# Nanobody design against a Meiothermus YlxR domain-containing protein

The target was a YlxR domain-containing protein from Meiothermus.

Target sequence: MPGKHIPIRQCVACRTRRPKRELLRIVLGEAGPVIDPTGRRPGRGAYVCPDNPECWSEKKLRRFAGAKATELSQALRTLLEGLLPRPS

Starting nanobody, numbered sequentially along the chain: QVQLQESGGGLVQAGGSLRLSCVASGRIDDEYAMVWFRQAPGKERKFVAAILDTFIRYAESVKGRFTISRDNAKNTVHLQMNSLKPEDTAVYYCHSRDVNTGADYWGKGTQVTVSS

Here is the predicted structure of the unmutated complex.
Amino acid sequence: MPGKHIPIRQCVACRTRRPKRELLRIVLGEAGPVIDPTGRRPGRGAYVCPDNPECWSEKKLRRFAGAKATELSQALRTLLEGLLPRPS
Amino acid sequence: QVQLQESGGGLVQAGGSLRLSCVASGRIDDEYAMVWFRQAPGKERKFVAAILDTFIRYAESVKGRFTISRDNAKNTVHLQMNSLKPEDTAVYYCHSRDVNTGADYWGKGTQVTVSS
């Protein structure tokens, strides 16, 4: 098991608290949302579950992203659903 | 521009193992999602496993049997396939996706055949 100093963050969509390394970081940049998988991009960020499609809904993202929630939802779905092909 | 080449496929008996490799010709780093898909004859391409930085995801049908890993020093992604079943028979494709631009690349595929 990892040590007791594992950073914990809350998913902005479902509010579940998880180790930071299990969450995908998002930064709201000037040109829209930026997905930051390594956590190295500057700026204030938030975290979202990468393994739960309900966390990518614009409704649940609105508190964090405001008017950009639709764009963020589409970016997350495009990235994460693109890893799962459509059923035939 | 990224080109992907799969290797390591072949014929193996059920219960056996294979290790697939995908070598990239362009730089890949931890901001690329690297994905294995497979396609059986007459079927749609199906997700197998993905790695994005520390995030790893498996299709339910392969959990516990397959392991994806990435070696950035060699620009290579691996798929260790254990306890193979005839249902795993397919062409296996390596896929990369830039997480922010959406640019994506596909390899040519490598055949895996699991005999009963």

All structures and binding outcomes here were predicted by computation, and none was measured in an assay.

## The loops around target Pro37 and Thr38

The first variant changed binder Leu52 to Ile in CDR2, where the leucine lay against target Pro37 and Leu79. Predicted binding was stronger, and this became the parent, the design to beat. Ile52 only grazed target Leu24, Pro37, Leu80 and Leu83, but the nanobody shifted, and binder Asp53 and Ile56 made hydrogen bonds to the target backbone at Thr38 and Arg21, respectively. The gain may have come from this new seating.

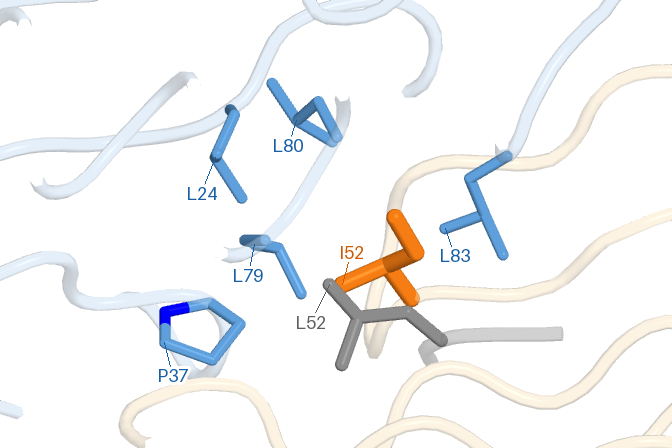
Leu52 to Ile near target Leu24, Pro37, Leu79, Leu80 and Leu83, with the old side chain gray, the new one orange and target residues blue. Dashes in these pictures mark polar contacts in a single prediction; the text counts only contacts that most of the models share.

In CDR3, binder Val99 touched target Ile35, Pro37 and Leu79. Swapping Val99 to Leu caused a large predicted loss, and the parent stayed. No reliable placement of the nanobody emerged, so contacts could not explain the result.

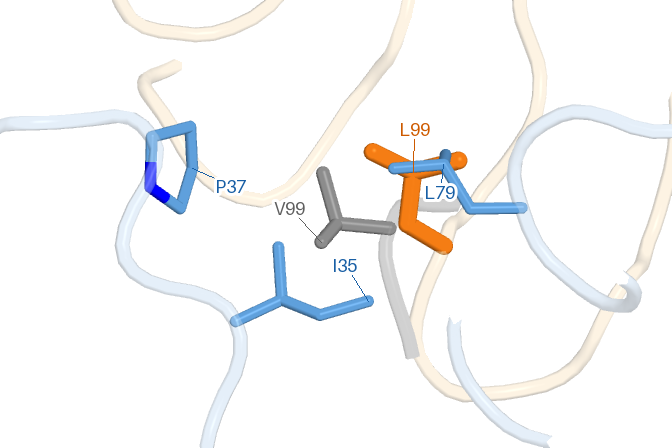
Val99 to Leu, laid onto the parent's pose, with target Ile35, Pro37 and Leu79.

Binder Asp30 to Thr replaced a CDR1 residue that rested on target Thr38 and formed a salt bridge with Arg40. The swap was predicted to be harmless but no help, and was not kept. Thr30 just brushed Thr38 and the pose moved, suggesting that the salt bridge was dispensable.

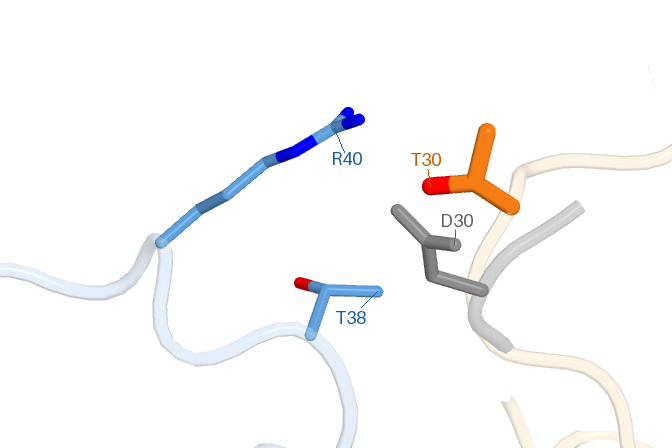
Asp30 to Thr beside target Thr38 and Arg40.

## CDR2 and the surface around target Arg21

One variant combined binder Asp53 to Tyr, Thr54 to Glu, Phe55 to Leu and Val99 to Leu. Asp53 had touched target Pro37 and Thr38, while Thr54 had skimmed Arg21, Leu23 and Pro37. Phe55 had lain against target Glu22, Leu23, Pro50 and Leu84, and Val99 against Ile35, Pro37 and Leu79. Computed binding went up sharply, and all four swaps entered the parent.

In the shifted pose, Tyr53 covered target Leu23, Leu24 and Pro37 and hydrogen-bonded to the Pro37 backbone. Glu54 paired its negative charge with target Arg21 and also made a backbone-to-backbone hydrogen bond with it. Leu55 met target Glu22, Pro50 and Asp51, and Leu99 met Pro37. No single swap could take the credit, though the earlier loss with Leu99 suggested that its effect depended on the CDR2 sequence.

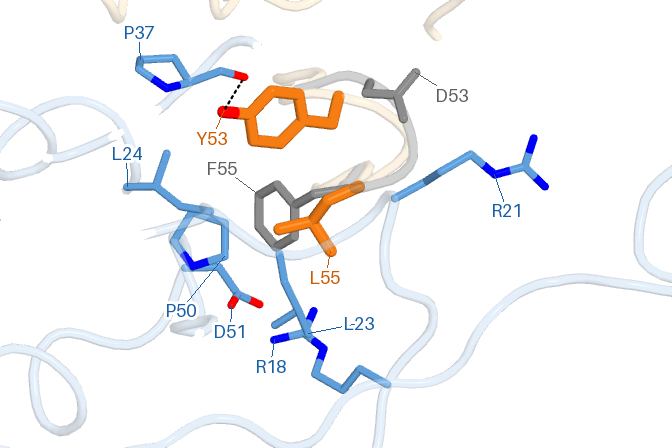
Phe55 to Leu and Asp53 to Tyr, with the old binder laid onto the new pose, among target Arg18, Arg21, Leu23, Leu24, Pro37, Pro50 and Asp51.

Binder Leu55 to Phe restored the original ring where the leucine met target Glu22, Pro50 and Asp51. Predicted binding was much weaker, so Leu55 stayed. Phe55 leaned on target Arg21 and Pro50, while binder Ile52 lost target Pro50 and binder Tyr53 lost Leu23 and its hydrogen bond. In this pose the ring was probably too bulky for its neighbors to stay seated.

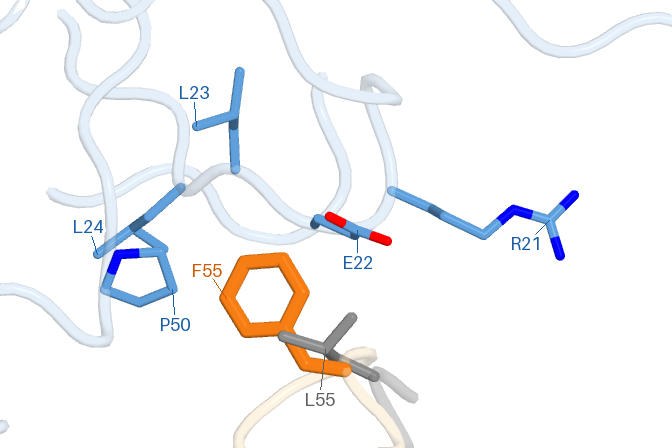
Leu55 to Phe, with the old binder laid onto the new pose, near target Arg21, Glu22, Leu23, Leu24 and Pro50.

## Contacts with target Pro37, Leu79 and Leu84

Binder Glu31 to Leu, Ala50 to Pro, Ile52 to Ala and Asn100 to Val came together. Glu31 had touched target Thr38, Ala50 had grazed Leu84, Ile52 had nestled among Pro50, Leu83 and Leu84, and Asn100 had rested on Pro37. The set was predicted to be very harmful and was dropped. The binder's new proline reached target Leu84 and Pro85, and Val100 kept Pro37, but Leu31 had no stable partner and Ala52 scarcely reached Leu84. Lost hydrophobic bulk at position 52 was one plausible cause.

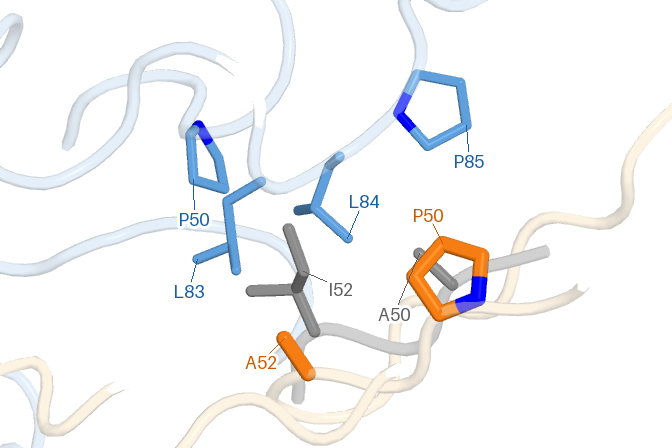
Ile52 to Ala and Ala50 to Pro, with target Pro50, Leu83, Leu84 and Pro85.

Binder Asn100 to Val was then made alone, at the CDR3 position resting on target Pro37. It was predicted to boost binding and joined the parent. Val100 kept the same partner, so the contacts offered no clear explanation, but a nonpolar side chain may suit the proline ring better than an amide does.

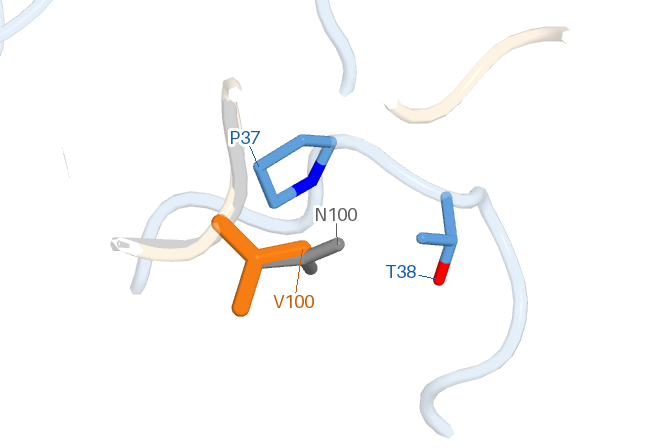
Asn100 to Val beside target Pro37 and Thr38.

The next variant carried binder Ala33 to Ile, Tyr53 to Arg, Leu99 to Phe and Gly102 to Asp. Ala33 had touched target Leu83, and Tyr53 had covered Leu23, Leu24 and Pro37. Leu99 had spanned target Pro37 and Leu79, with Gly102 just reaching Leu79. Computed binding went down steeply, and the parent was unchanged. The complex could not be modelled with confidence. Added bulk or charge against nonpolar surface may have been responsible.

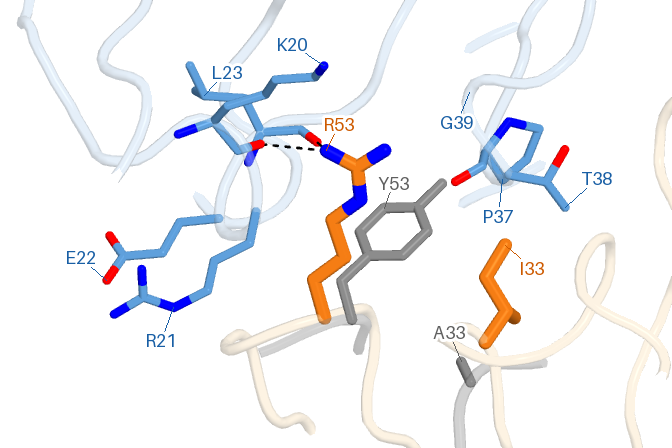
Tyr53 to Arg and Ala33 to Ile, with target Lys20, Arg21, Glu22, Leu23, Pro37, Thr38 and Gly39.

Binder Leu55 to Pro, Arg97 to Trp, Asp98 to Thr and Gly102 to Gln formed another set. Leu55 had touched target Glu22 and Asp51. Arg97 had hydrogen-bonded to the backbone of target Leu79 and Glu81 and lain against Leu83, while Asp98 and Gly102 had grazed Leu79. A large predicted loss ruled the set out. With no trustworthy pose, the cause remained open, although proline could have distorted CDR2 and tryptophan was unlikely to reproduce the arginine's hydrogen bonds.

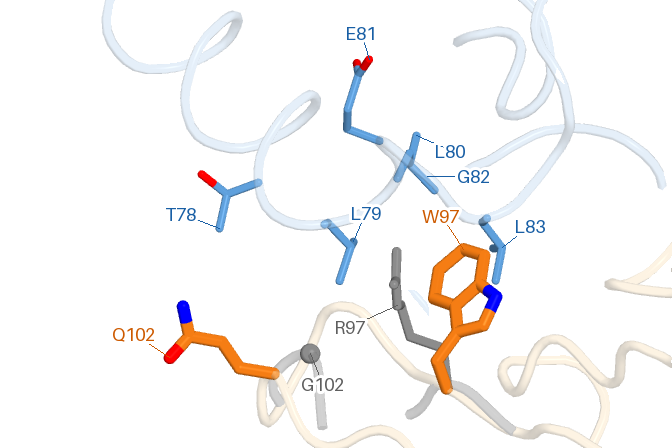
Arg97 to Trp and Gly102 to Gln, laid onto the parent's pose, with target Thr78 through Leu83.

Binder Leu99 to Ile moved the branch point of the side chain spanning target Pro37 and Leu79. The swap was predicted to diminish binding greatly and was not kept. Ile99 made only faint contact with Leu79, and binder Tyr53 lost target Leu23, Leu24 and its hydrogen bond to Pro37. Shape evidently mattered beyond hydrophobicity, with effects that seemed to spread to CDR2.

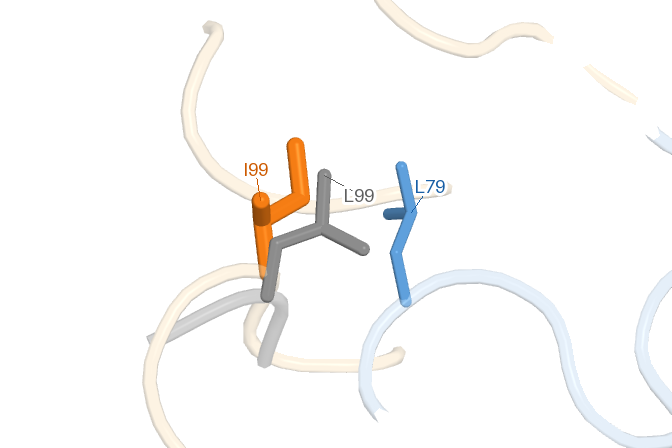
Leu99 to Ile, with the old binder laid onto the new pose, beside target Leu79.

## CDR1 and CDR2 near target Leu24, Pro37 and Pro50

Binder Tyr53 to Ile removed the ring that covered target Leu23, Leu24 and Pro37, along with the hydrogen bond to the Pro37 backbone. The result was a predicted gain, and Ile53 entered the parent. It settled against target Arg21 and Leu24, and binder Asp30 picked up target Thr38. A compact aliphatic group may have fitted well enough between the leucine and the arginine's hydrocarbon stem to make the hydrogen bond unnecessary.

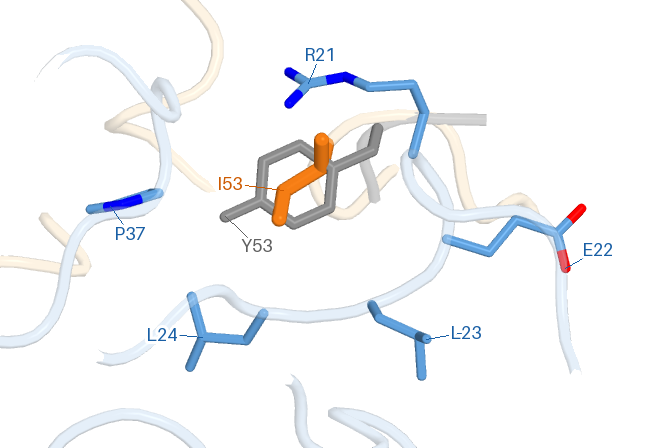
Tyr53 to Ile among target Arg21, Glu22, Leu23, Leu24 and Pro37.

Binder Glu31, now against target Pro37, was shortened by the swap Glu31 to Asp. Computed binding held about level, and the parent kept Glu31. Asp31 touched target Thr38 instead, while binder Ile53 reached Pro37, perhaps making an even trade.

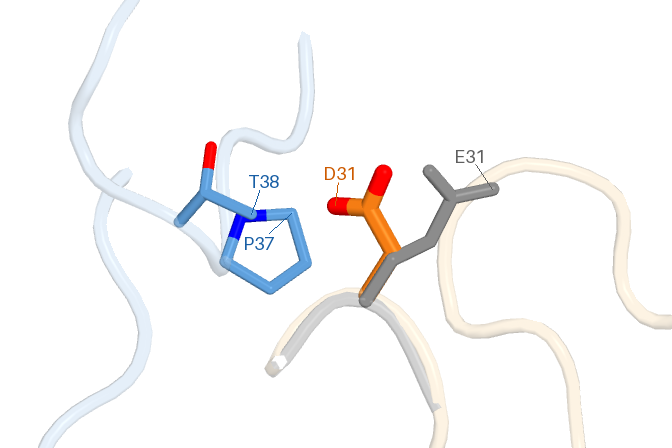
Glu31 to Asp beside target Pro37 and Thr38.

Binder Ile52 to Asn put an amide where the isoleucine met target Pro50, Leu83 and Leu84. Predicted binding was far weaker, and the variant was set aside. Asn52 only skimmed target Arg21, Pro50, Leu80 and Leu83, and binder Arg57 lost target Leu84. A polar group was probably a poor match for this oily patch.

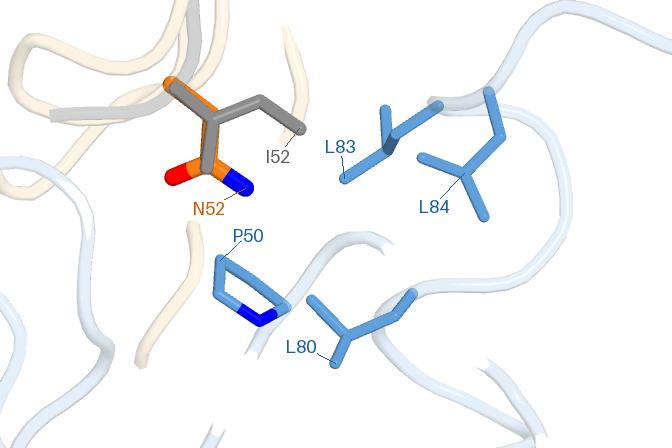
Ile52 to Asn with target Pro50, Leu80, Leu83 and Leu84.

Binder Ile52 to Trp brought a large ring to the same patch of target Pro50, Leu83 and Leu84. This was predicted to be very harmful, so Ile52 remained. Trp52 reached target Leu23, Leu24, Pro37 and Pro50, but binder Ile53 lost Leu24, and binder Phe47 and Arg57 lost Leu84. The ring seemed to make its contacts at its neighbors' expense.

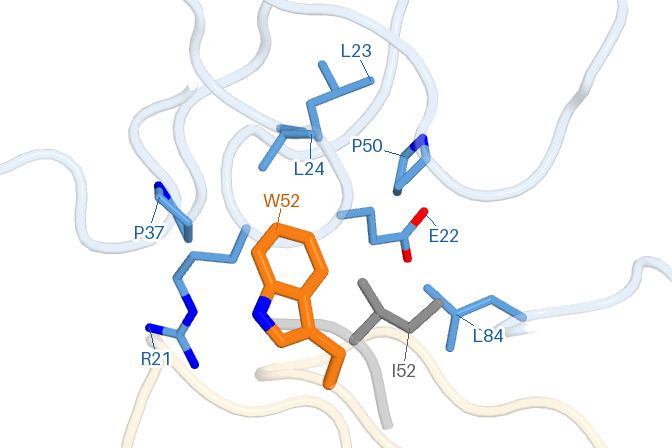
Ile52 to Trp among target Arg21, Glu22, Leu23, Leu24, Pro37, Pro50 and Leu84.

Binder Asp29 to Glu, Ala33 to Pro, Ile52 to Phe and Leu99 to Phe were combined. Asp29 had brushed target Thr38 and Ala33 had touched Leu83. Ile52 had met target Pro50, Leu83 and Leu84, and Leu99 had spanned Pro37 and Leu79. Computed binding went down a long way, and none was kept. Glu29 found no lasting contact, while Pro33 and Phe99 retained their partners. Phe52 touched target Pro50 and Leu80 but gave up Leu83 and Leu84. Crowding by the rings was possible, though the swaps could not be separated.

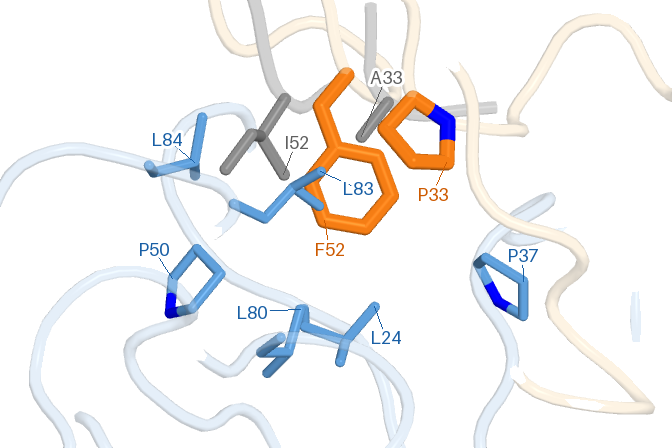
Ile52 to Phe and Ala33 to Pro, with target Leu24, Pro37, Pro50, Leu80, Leu83 and Leu84.

## CDR3 and the polar contacts

Binder Leu99 to Phe was also made alone, at the site between target Pro37 and Leu79. It gave a large predicted loss, leaving the parent in place. Phe99 touched target Pro37, Leu80 and Leu83, but binder Val100 lost Pro37, Ile53 lost Arg21 and Asp30 lost Thr38. The larger side chain likely unsettled the surrounding loops.

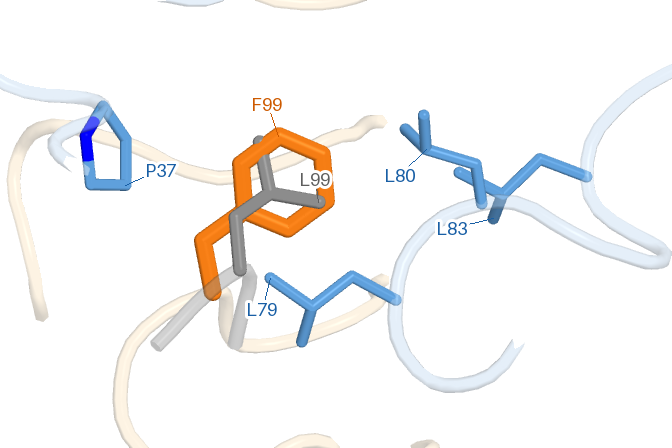
Leu99 to Phe with target Pro37, Leu79, Leu80 and Leu83.

Another variant joined binder Glu54 to Phe, Arg57 to Tyr, Arg97 to Lys and Leu99 to Tyr. Glu54 had formed a salt bridge with target Arg21, and Arg57 one with Asp51, despite lying near the like-charged Arg18. Arg97 had bonded to the target backbone at Leu79 and Glu81, and Leu99 had spanned Pro37 and Leu79. Predicted binding was much weaker, and the set was discarded. No dependable pose was found. Removing the salt bridges and putting a ring at position 99 could each have contributed.

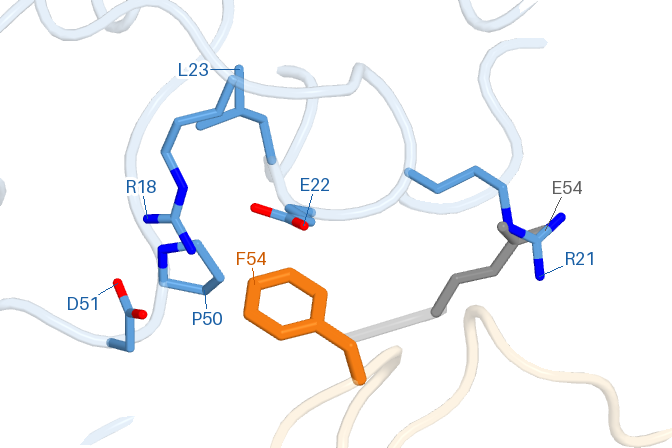
Glu54 to Phe near target Arg18, Arg21, Glu22, Leu23, Pro50 and Asp51.

Binder Glu31 to Gly removed the side chain lying against target Pro37. Predicted binding was essentially unchanged, and the parent was retained. Gly31 only grazed target Pro37 and Thr38, which suggested that the glutamate contributed little.

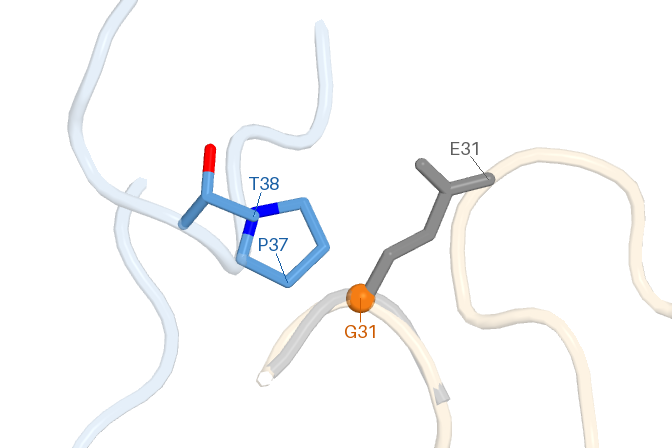
Glu31 to Gly beside target Pro37 and Thr38.

Binder Arg97 to Val replaced the residue that touched target Leu83 and hydrogen-bonded to the backbone of Leu79 and Glu81. The swap was predicted to diminish binding and was not adopted. Val97 still touched Leu83, but the hydrogen bonds were gone, the likely cause of the loss.

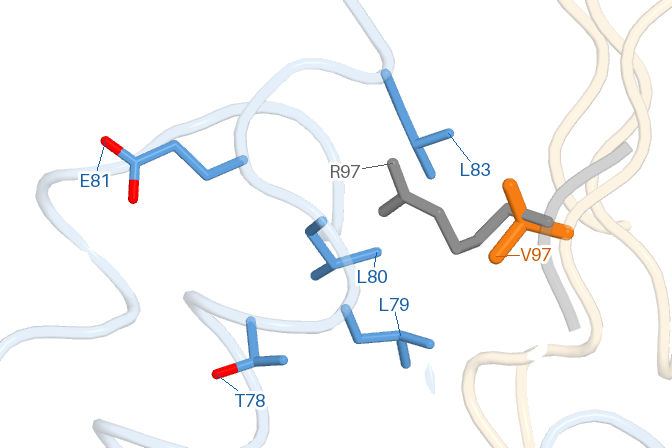
Arg97 to Val with target Thr78, Leu79, Leu80, Glu81 and Leu83.

## What the target wants from a binder

The best design carried Leu52 to Ile, Asp53 to Ile, Thr54 to Glu, Phe55 to Leu, Val99 to Leu and Asn100 to Val. Its predicted binding was far stronger than that of the starting nanobody, and its interface was modelled with confidence.

Final sequence: QVQLQESGGGLVQAGGSLRLSCVASGRIDDEYAMVWFRQAPGKERKFVAAIIIELIRYAESVKGRFTISRDNAKNTVHLQMNSLKPEDTAVYYCHSRDLVTGADYWGKGTQVTVSS

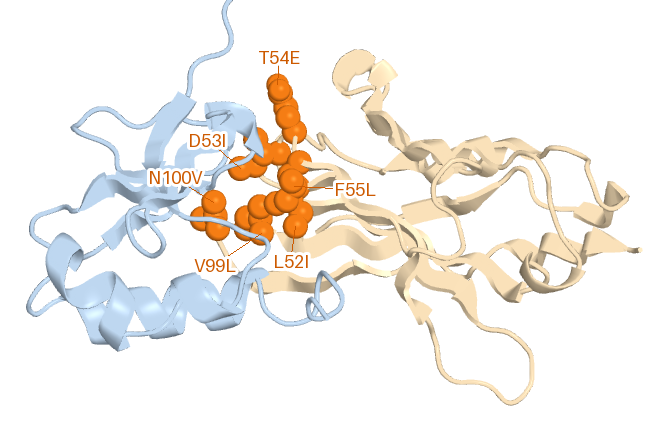
The final complex, with the target pale blue, the binder pale orange and side chains that differ from the start shown as orange spheres.

The predictions favored medium-sized aliphatic side chains at the center of the interface. In CDR2, these were Ile52 against target Pro50, Leu83 and Leu84, Ile53 against Arg21 and Leu24, and Leu55 beside Glu22 and Asp51. In CDR3, they were Val100 on target Pro37 and Leu99 across Pro37 and Leu79, the latter favored only with the remodelled CDR2.

Around this core, the predictions favored Arg97 for its hydrogen bonds to the target backbone. Binder Glu54 and Arg57 complemented the charges of target Arg21 and Asp51, and framework Phe47 covered Leu84 and Pro85, though none of these was tested alone. Binder position 31 tolerated Asp or Gly, and position 30 tolerated Thr in an earlier pose.

The choices to avoid, by these predictions, were aromatic rings at binder positions 52, 55 and 99, a polar side chain at 52, isoleucine at 99, and loss of the arginine at 97.